# Shaping a minibinder against GluQRS

The target is tRNA glutamyl-Q(34) synthetase, GluQRS, from Thiomicrospira.

Target sequence: MQNYVGRFAPSPSGALHFGSLIAATASYLDARANKGLWLVRIDDLDTPRVVQHAIPTLLQQLEDYGFHWDKAVFYQSQHPQRYEDALQQLLSQQQAYPCDCSRKQLQQRTGSTVYDGFCRHKQLTADRDHAIRYKIDGRQPLSYPDLIQGEQSINPITSLGDFIIKRRDGFIGYHLACALDDLEQGITHVIRGYDLMGSSFAQQLITHAFAAKTLAYGHHPIAVNNQQVKLSKSAASPAIVKQDAIDNLFNVLKFLNQNPPAALQTANLDALWQWAIANWQRDRIPAKAEIGHLSL

Starting minibinder sequence: MTLEEILKSLSEKDLDEYYIQLRKYIKENASEEVADAFIEMYREMENMGATDEEFVEAIAKFFKENLGIDLTEEEVDKILDIYW

In silico complex, binder last:
């Protein structure tokens, strides 16, 4: 409770929309209801996919919606040597290895996208032509108690495999960057969308390897439209706008099953946030992968 | 450049330029908002560990709905090969 540090880590690839608003709101309320810190991190390490104006837009949207982050915004792009140093450490400890398999070769060999470890002993040199994979040491099930979804367990060989930590294009993979940043920022609780729940296993392997540390994870349902059940991030998702802040936040509270009184729809933004923080109950969030937001 | 030329001219070592050219193509043939949405969709699916089948479906649908282009399975596979 006194050591609660949460965060929201948007990618600067476009403006926030309703789905990302759910993630920002859930992580914010869980932090504030526990009298914790809420940090913002910008995933701007992958420079070819950074949209020049997205960062000020994202931060302005958060301000317009009444979010208040603690400490300075963390930018991945300001710390490139950290990720390379960590990668070299893993390579020197034989906890990572270069891989030259193509996607088609893996599919033809296994019929799967889960990497089988073919390159573990190839003794390739690490260079730009090779991805780098994290070597999973054991065959025991990986498990953790998800704060929202309950006990989660996977077979690491069939469900995860030796995952990418540096892509063939030379950029540090999401799992390595996210895990290292969470350690650097002192994050204790990760509240995010169910779509990222599978990523928790890879990230926990990494945080344990570098710091013998276990973070708490909770994954809320993602919103889906009633037209295509699972495809949530189509170009049809409009950006959130300032004038809709009350209505959008009210609908997020309903989506998260917080049972907001209808009077909040005509209240001001401060009143909405005061109610939401005071009445936040993480255990009311449905333990589901997805919810059709139009059916609520 | 046409989409076919972009996909054929790709060198694996020039993936930064490939992504810039693909984004530029989408922006010129739809809008800046659509180009941003493509990058957002791709990044989020990558971060969540979407399966290849989920990527294929999402990319094909995006191009059809926003650009009016029916990508072949081979063209979608080439877009996916960037990140291997």
């Amino acid at each position: 409770m006194q050591n609660y540090v949460g965060r929201f880590a948007p990618s600067p690839s476009g403006a926030l929309h309703f789905g990302s608003l759910i993630a920002a709101t859930a992580s914010y309320l869980d932090a504030r209801a526990n009298k914790g810190l809420w940090l913002v991190r910008i995933d701007d390490l992958d420079t070819p996919r950074v949209v020049q104006h997205a960062i000020p837009t994202l931060l302005q949207q958060l301000e317009d919606y009444g979010f208040h982050w603690d400490k300075a915004v963390f930018y991945q792009s300001q710390h490139p040597q950290r990720y390379e140093d960590a990668l070299q450490q893993l390579l020197s400890q034989q906890q990572a290895y270069p891989c030259d398999c193509s996607r088609k070769q893996l599919q033809q060999r296994t019929g799967s996208t889960v990497y089988d470890g073919f390159c573990r002993h190839k003794q390739l040199t690490a260079d730009r032509d090779h991805a780098i994979r994290y070597k999973i040491d054991g065959r025991q099930p990986l498990s953790y108690p998800d704060l929202i979804q309950g006990e989660q367990s996977i077979n690491p060989i069939t469900s995860l495999g030796d995952f990418i930590i540096k892509r063939r294009d030379g950029f540090i993979g999401y799992h390595l960057a996210c895990a290292l940043d969470d350690l650097e920022q002192g994050i204790t609780h990760v509240i995010r969308g169910y779509d990222l729940m599978g990523s928790s296993f890879a990230q926990q392997l990494i945080t344990h390897a570098f710091a013998a540390k276990t973070l708490a994870y909770g994954h809320h349902p993602i919103a889906v439209n009633n037209q295509q059940v699972k495809l949530s991030k189509s170009a049809a998702s409009p950006a959130i706008v300032k004038q809709d802040a009350i209505d959008n936040l009210f609908n997020v509270l309903k989506f998260l099953n917080q049972n907001p009184p209808a009077a909040l729809q005509t209240a001001n933004l401060d009143a909405l946030w005061q109610w939401a923080i005071a009445n936040w109950q993480r255990d009311r969030i449905p333990a589901k992968a997805e919810i059709g937001h139009l059916s609520l | 450049m046409t989409l076919e030329e972009i996909l054929k001219s790709l060198s694996e070592k020039d993936l930064d330029e490939y992504y810039i050219q693909l984004r530029k193509y989408i922006k010129e043939n739809a809008s800046e908002e659509v180009a941003d949405a493509f990058i957002e969709m791709y990044r989020e699916m990558e971060n969540m560990g979407a399966t290849d089948e989920e990527f294929v479906e999402a990319i094909a649908k995006f191009f059809k709905e926003n650009l009016g282009i029916d990508l072949t399975e081979e063209e979608v596979d080439k877009i996916l090969d960037i990140y291997w």

All structures and binding effects described here are predicted by computation, and none has been measured in a laboratory.

## Helices 3 and 4 and an outlying loop

The first variant is E57Q+F62Y, both in binder helix 4. Glu57 makes no lasting contact with the target, and Phe62 only grazes target Ala235. The pair is predicted to diminish binding relative to the starting design, which remains the running best. The variant cannot be placed reliably on the target, so no contacts explain the loss or assign it to either mutation.

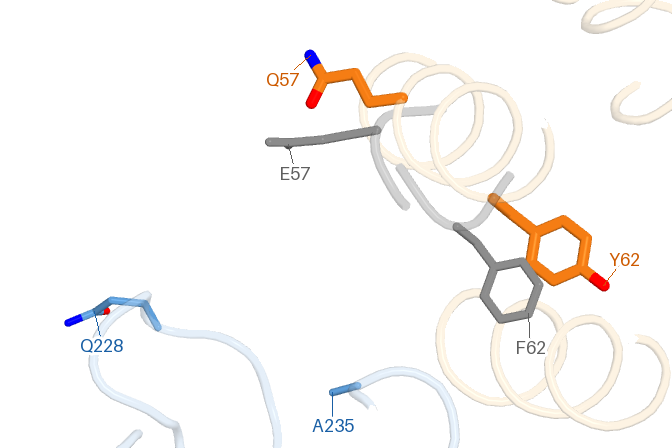
E57Q and F62Y are shown with target Gln228 and Ala235, with old side chains in gray, new ones in orange and target residues in blue. The close-ups each come from a single predicted structure, whose polar contacts are dashed; the discussion ignores those that don't recur across predictions.

D36W+E44W puts tryptophans at two acidic positions of binder helix 3. Asp36 rests against target Val51, while Glu44 forms a salt bridge with target Lys233. This variant is predicted to bind worse than the running best, and its position on the target is uncertain. Added bulk or the lost charge pair could be responsible.

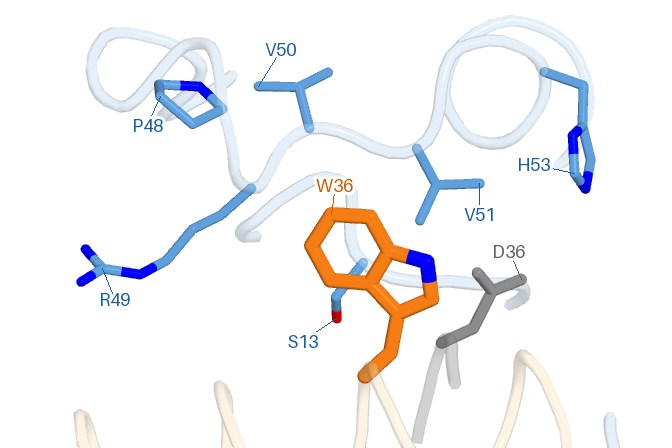
D36W is shown near target Ser13, Arg49, Val51 and His53.

Farther along helix 3 comes N47F+M48S. Binder Asn47 lies against target Tyr174 and hydrogen-bonds through its backbone to target Ser199, and binder Met48 touches target Asp195. Together the mutations are predicted to diminish binding. No dependable complex emerges, although swapping a small amide for a ring and shortening its neighbor may spoil the fit.

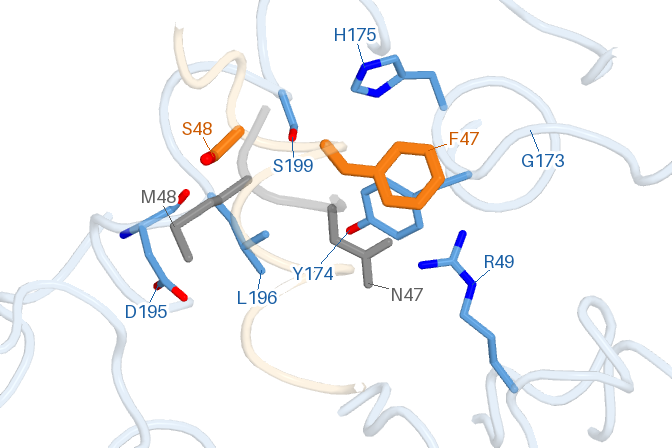
N47F and M48S are shown with target Tyr174, Asp195, Leu196 and Ser199.

M48N changes only the methionine that meets target Asp195. The variant is predicted to bind worse, again without a well-defined bound arrangement. Asparagine and serine are both shorter and more polar than methionine, which suggests that this position benefits from a long, nonpolar side chain.

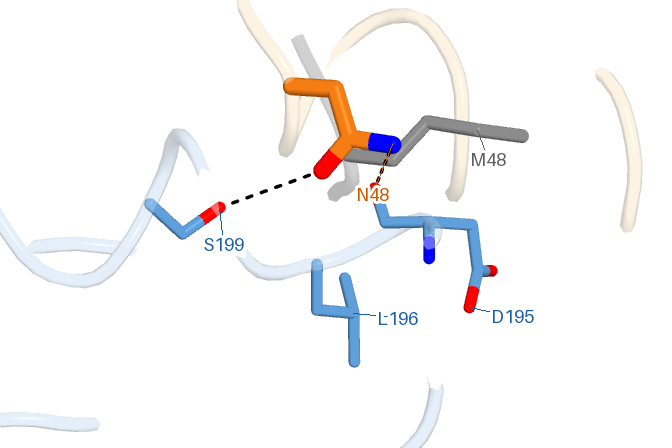
M48N is shown beside target Asp195, Leu196 and Ser199.

K13H alters a binder loop where Lys13 has no persistent target partner. Predicted binding is essentially unchanged, and the mutation is not kept. Histidine also finds no regular partner, probably explaining why the exchange matters so little.

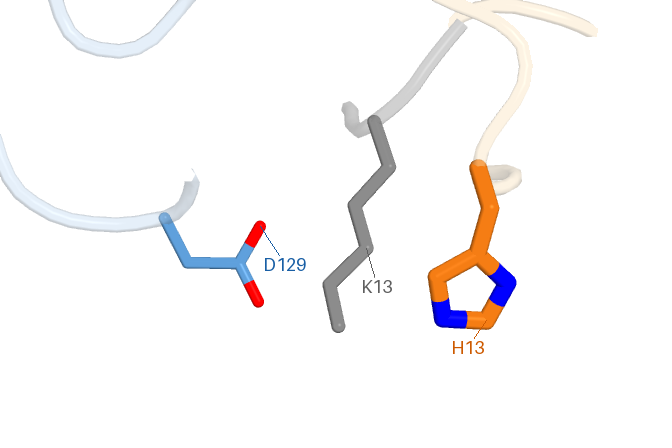
K13H is shown with target Asp129.

Back in helix 3, E46A removes a carboxylate that forms salt bridges with target Arg49 and Arg167 but also sits near the like charge of target Asp46. The mutation is predicted to diminish binding, leaving the starting design as the running best. No reliable placement is available, but attraction to the arginines appears to outweigh repulsion from the aspartate.

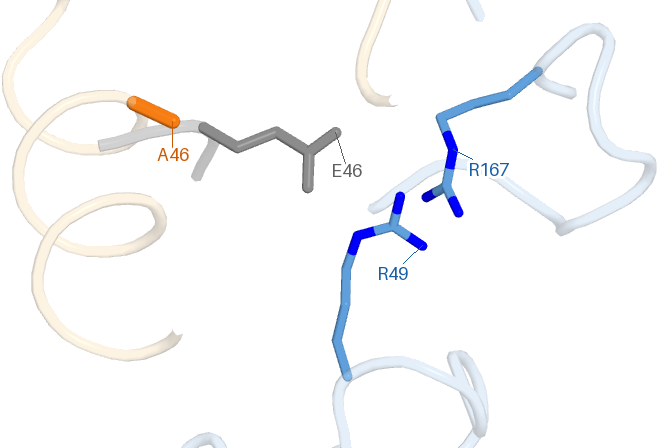
E46A is shown with target Arg49 and Arg167.

## Helix 2 and the end of helix 3

Y19Q+G49Q introduces glutamine at two separate binder sites. Tyr19, in helix 2, brushes target Arg49, while Gly49, in the loop after helix 3, has no consistent target contact. The variant is predicted to bind far better and becomes the running best.

Binder Gln19 now hydrogen-bonds to target Asp169, and binder Gln49 lies against target His175 and hydrogen-bonds to it. Elsewhere, binder Arg23 gains a hydrogen bond to the backbone of target Val50, and binder Glu44 a salt bridge with target Lys230. Glutamine's flexible amide plausibly reaches polar groups that the old residues left unused, though the share due to each mutation is unknown.

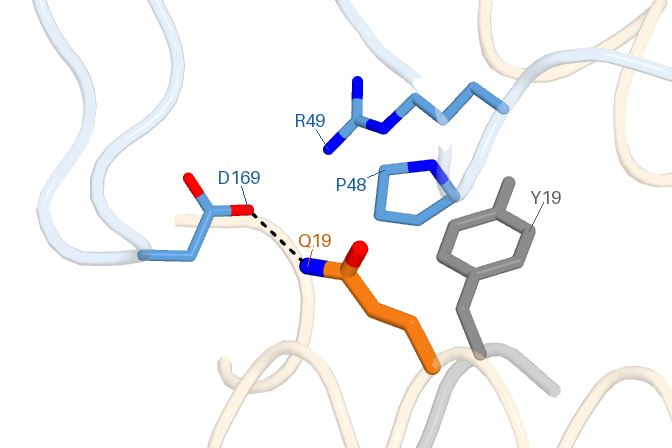
Y19Q is shown with target Pro48, Arg49 and Asp169.

On this background, N47E replaces the asparagine that contacts target Tyr174 and Ser199. It is predicted to boost binding and is carried forward. Binder Glu47 preserves the Tyr174 packing and the backbone hydrogen bond to Ser199, despite approaching the like charge of target Asp43. Binder Arg23 gains a hydrogen bond to the backbone of target Pro48. Binder Glu40 trades a hydrogen bond to target His17 for contact with target Ser13, and binder Glu32 loses its hydrogen bond to target His53. The longer side chain may seat the helix differently, but the local contacts offer no clear explanation.

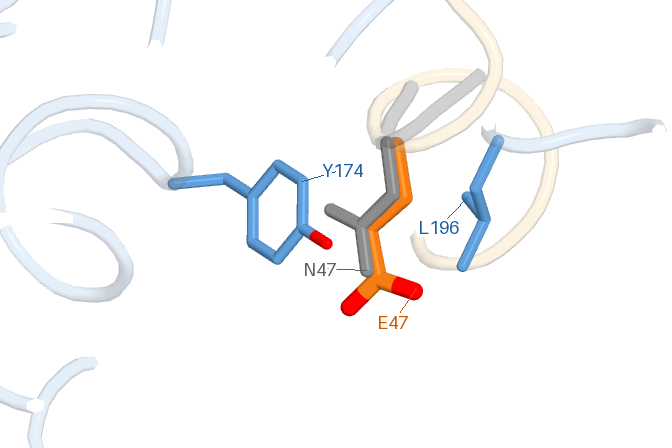
N47E is shown beside target Tyr174 and Leu196.

E47F+D52Y changes that glutamate, beside target Tyr174, along with Asp52 in binder helix 4, which touches target Thr113 and forms a salt bridge with target Arg103. The combination is predicted to bind worse than the running best. Binder Phe47 meets target Tyr174 and Leu196, and binder Tyr52 lies along target Arg103, Lys104 and Gln107. However, the salt bridge at position 52 is gone, and binder Arg43 loses its hydrogen bonds to the target backbone. The new aromatic packing seems not to repay these polar losses.

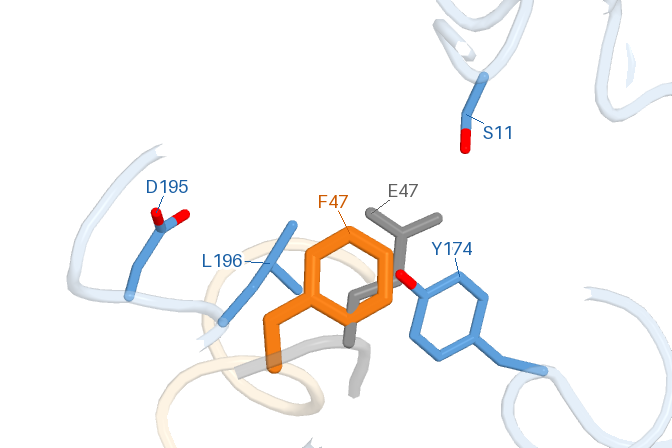
E47F is shown with target Ser11, Tyr174, Asp195 and Leu196.

## The contact faces of helices 3 and 2

R43D reverses a charge in binder helix 3. Arg43 rests on target Pro12 and hydrogen-bonds to target Ser11 and to the backbone of target Asp43 and Arg49. The mutation is predicted to diminish binding greatly. The new aspartate forms a salt bridge with target Arg49 but reproduces none of the arginine's other interactions. Placing a negative charge near target Asp43 and Asp46 may account for much of the penalty.

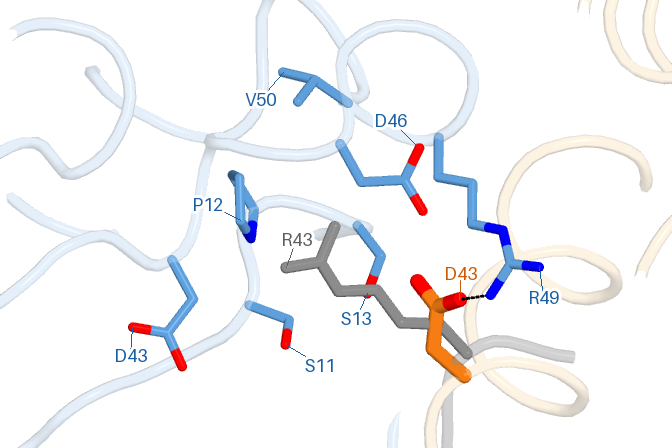
R43D is shown among target Ser11, Pro12, Asp43, Asp46 and Arg49.

R43K replaces the same hydrogen-bonding arginine while retaining its positive charge. This variant is predicted to bind worse than the running best. Lysine touches target Ser11 and Arg49 and pairs with target Asp46, but the bonds to the target backbone disappear, as does the salt bridge between binder Glu46 and target Arg167. Positive charge alone is apparently insufficient here.

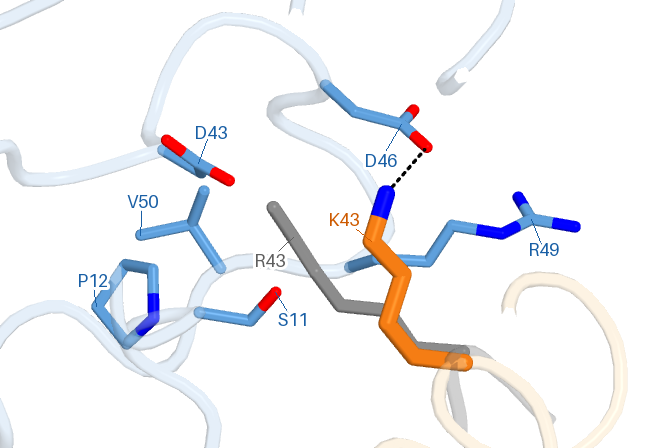
R43K is shown with target Ser11, Asp43, Asp46 and Arg49.

In binder helix 2, D16V replaces an aspartate that, in the running best, forms a salt bridge with target Arg128. The mutation is predicted to boost binding and joins the running best. Val16 makes only glancing contact with target Pro48, Asp169 and Phe171, while the backbones of binder Asp81 and Trp84 gain hydrogen bonds to target Arg168. A small neutral side chain may suit this partly nonpolar, partly acidic patch better than a carboxylate, even at the cost of a salt bridge.

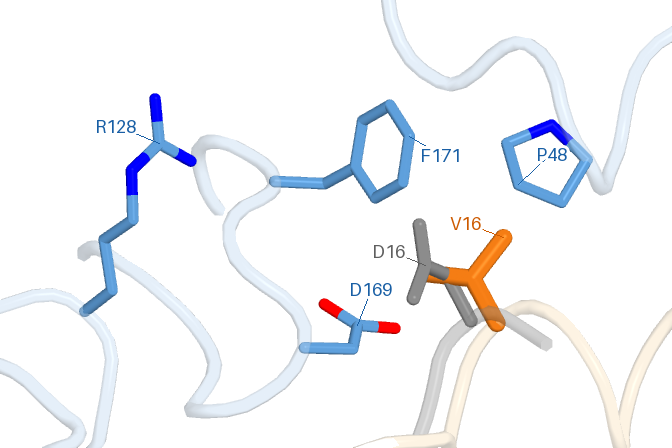
D16V is shown with target Pro48, Arg128, Asp169 and Phe171.

R43T returns to binder Arg43, which now lies against target Pro12 and Arg49 and retains its hydrogen bonds to target Ser11 and the target backbone. The variant is predicted to bind about as well as the running best, and arginine stays. Binder Thr43 only skims target Ser11 and Arg49. Meanwhile, binder Ala37 gains contact with target Lys233 and Ser234, and binder Glu40 hydrogen-bonds to the backbone of that lysine. These gains may compensate, so the arginine's network does not appear indispensable, at least with Val16 present.

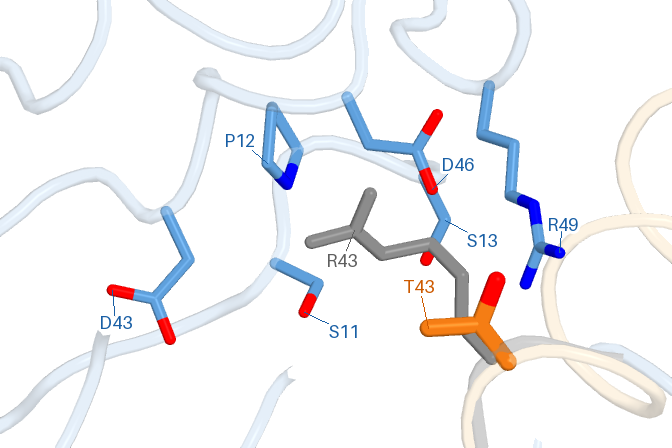
R43T is shown among target Ser11, Pro12, Asp43 and Arg49.

E47D shortens the binder glutamate that rests on target Tyr174 and bonds through its backbone to target Ser199. The change is predicted to diminish binding. Asp47 contacts target Leu196 instead, and binder Arg43 loses its hold on target Pro12 and the target backbone. Because the charge is unchanged, side-chain reach is the likely difference.

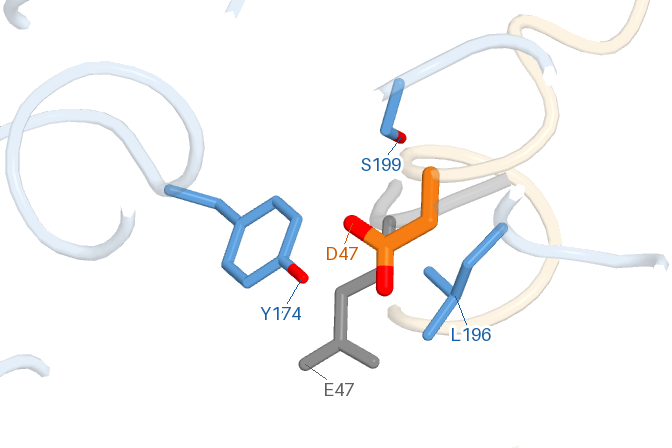
E47D is shown with target Tyr174, Leu196 and Ser199.

## Helix 5 and the target's arginines

Y83M replaces a tyrosine in binder helix 5 that leans on target Arg49. Predicted binding stays about level, and the running best keeps its tyrosine. Met83 hydrogen-bonds to target Arg49 through its backbone, and binder Tyr42 now packs against that arginine. Hydrogen bonds from binder Asp52 to target Gln107 and from binder Trp84 to target Arg168 are lost, so gains and losses may roughly cancel.

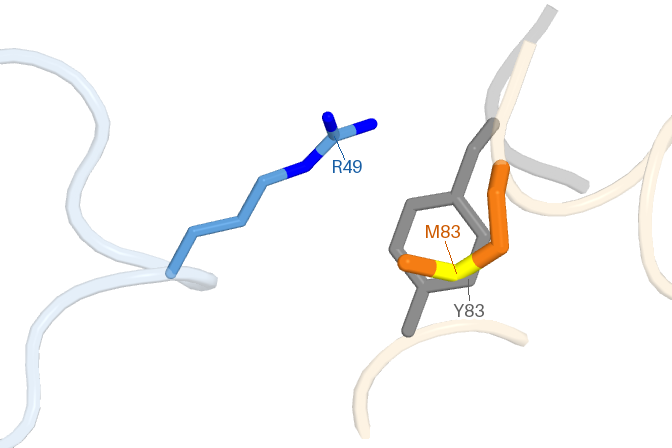
Y83M is shown beside target Arg49.

R23E+D52P changes binder helices 2 and 4. Arg23 hydrogen-bonds to the backbone of target Pro48 and Val50, while Asp52 pairs with target Arg103 and hydrogen-bonds to target Gln107 and Thr113. The variant is predicted to bind worse. Binder Glu23 forms a salt bridge with target Arg49, but binder Glu46 loses its own bridge to that residue. Binder Pro52 retains only packing, against target Arg103 and Thr113. Lost polar interactions at either site could explain the result.

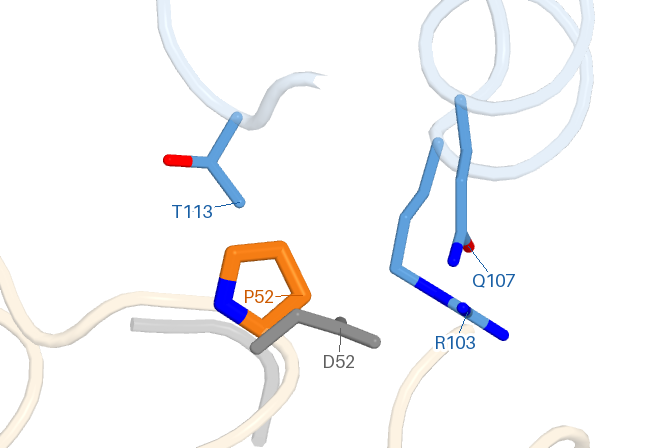
D52P is shown with target Arg103, Gln107 and Thr113.

E47I+W84M replaces the binder glutamate beside target Tyr174 and the terminal tryptophan, which nestles against target Ser102, Arg103 and Arg168. This pair is predicted to bind far worse than the running best. Binder Ile47 touches target Tyr174 and Leu196 but lacks the bond to target Ser199, and binder Met84 keeps only a backbone hydrogen bond to target Arg168. Binder Arg43 also loses contact with target Arg49. The missing indole surface, a disturbed helix 3 or both may be responsible.

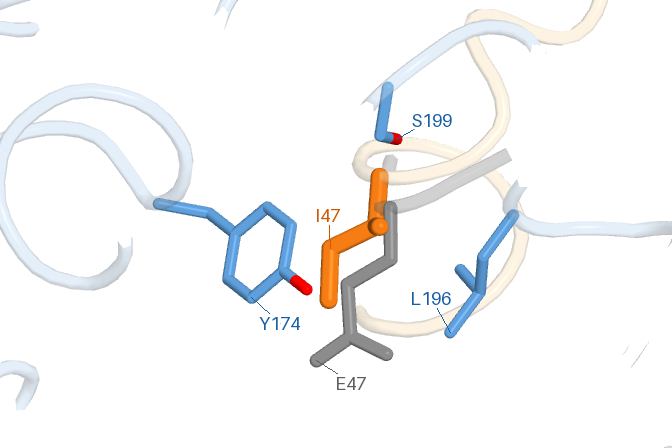
E47I is shown with target Tyr174, Leu196 and Ser199.

## The whole interface

The best design overall carries D16V+Y19Q+N47E+G49Q and is predicted to bind far better than the starting design.

Final sequence: MTLEEILKSLSEKDLVEYQIQLRKYIKENASEEVADAFIEMYREMEEMQATDEEFVEAIAKFFKENLGIDLTEEEVDKILDIYW

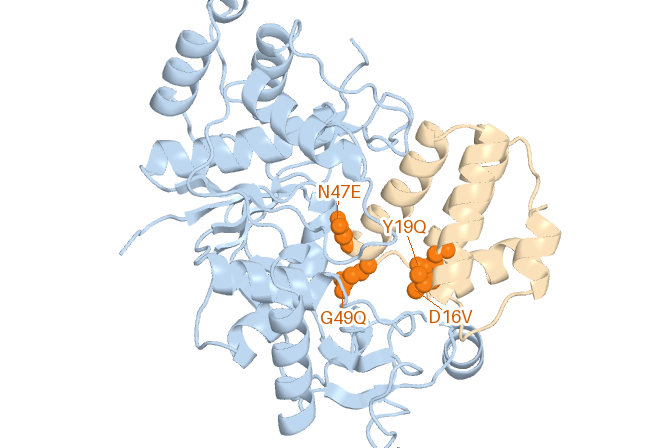
The final complex is shown with the target in pale blue, the binder in pale orange and the side chains that differ from the start as orange spheres.

The predictions favor a binder that meets the target's arginines with acidic side chains. Binder Glu46 pairs with target Arg49, binder Asp52, Asp77 and Asp81 with target Arg103, and binder Glu12 with target Arg168. Of these, only Glu46 is tested alone, and alanine there lowers predicted binding. Binder Leu80 and Trp84 add modelled packing around target Arg103.

Along binder helix 3, the predictions favor glutamate's reach at position 47, against target Tyr174, and methionine at 48, against target Asp195. Position 43 suits arginine, which hydrogen-bonds to the target backbone, and tolerates threonine. On the flanks, the preferred residues are a small nonpolar valine at 16 and glutamines at 19 and 49, tested together, which hydrogen-bond to target Asp169 and His175.

The predictions disfavor aspartate or lysine at binder position 43, aspartate at 47 and a short polar residue at 48. Paired mutations also argue, less directly, against hydrophobic residues at 47, tryptophans at 36 and 44, and replacing Arg23, Asp52 or Trp84. A new salt bridge or added packing does not ensure better predicted binding, so each is best weighed against the neighboring contacts it displaces.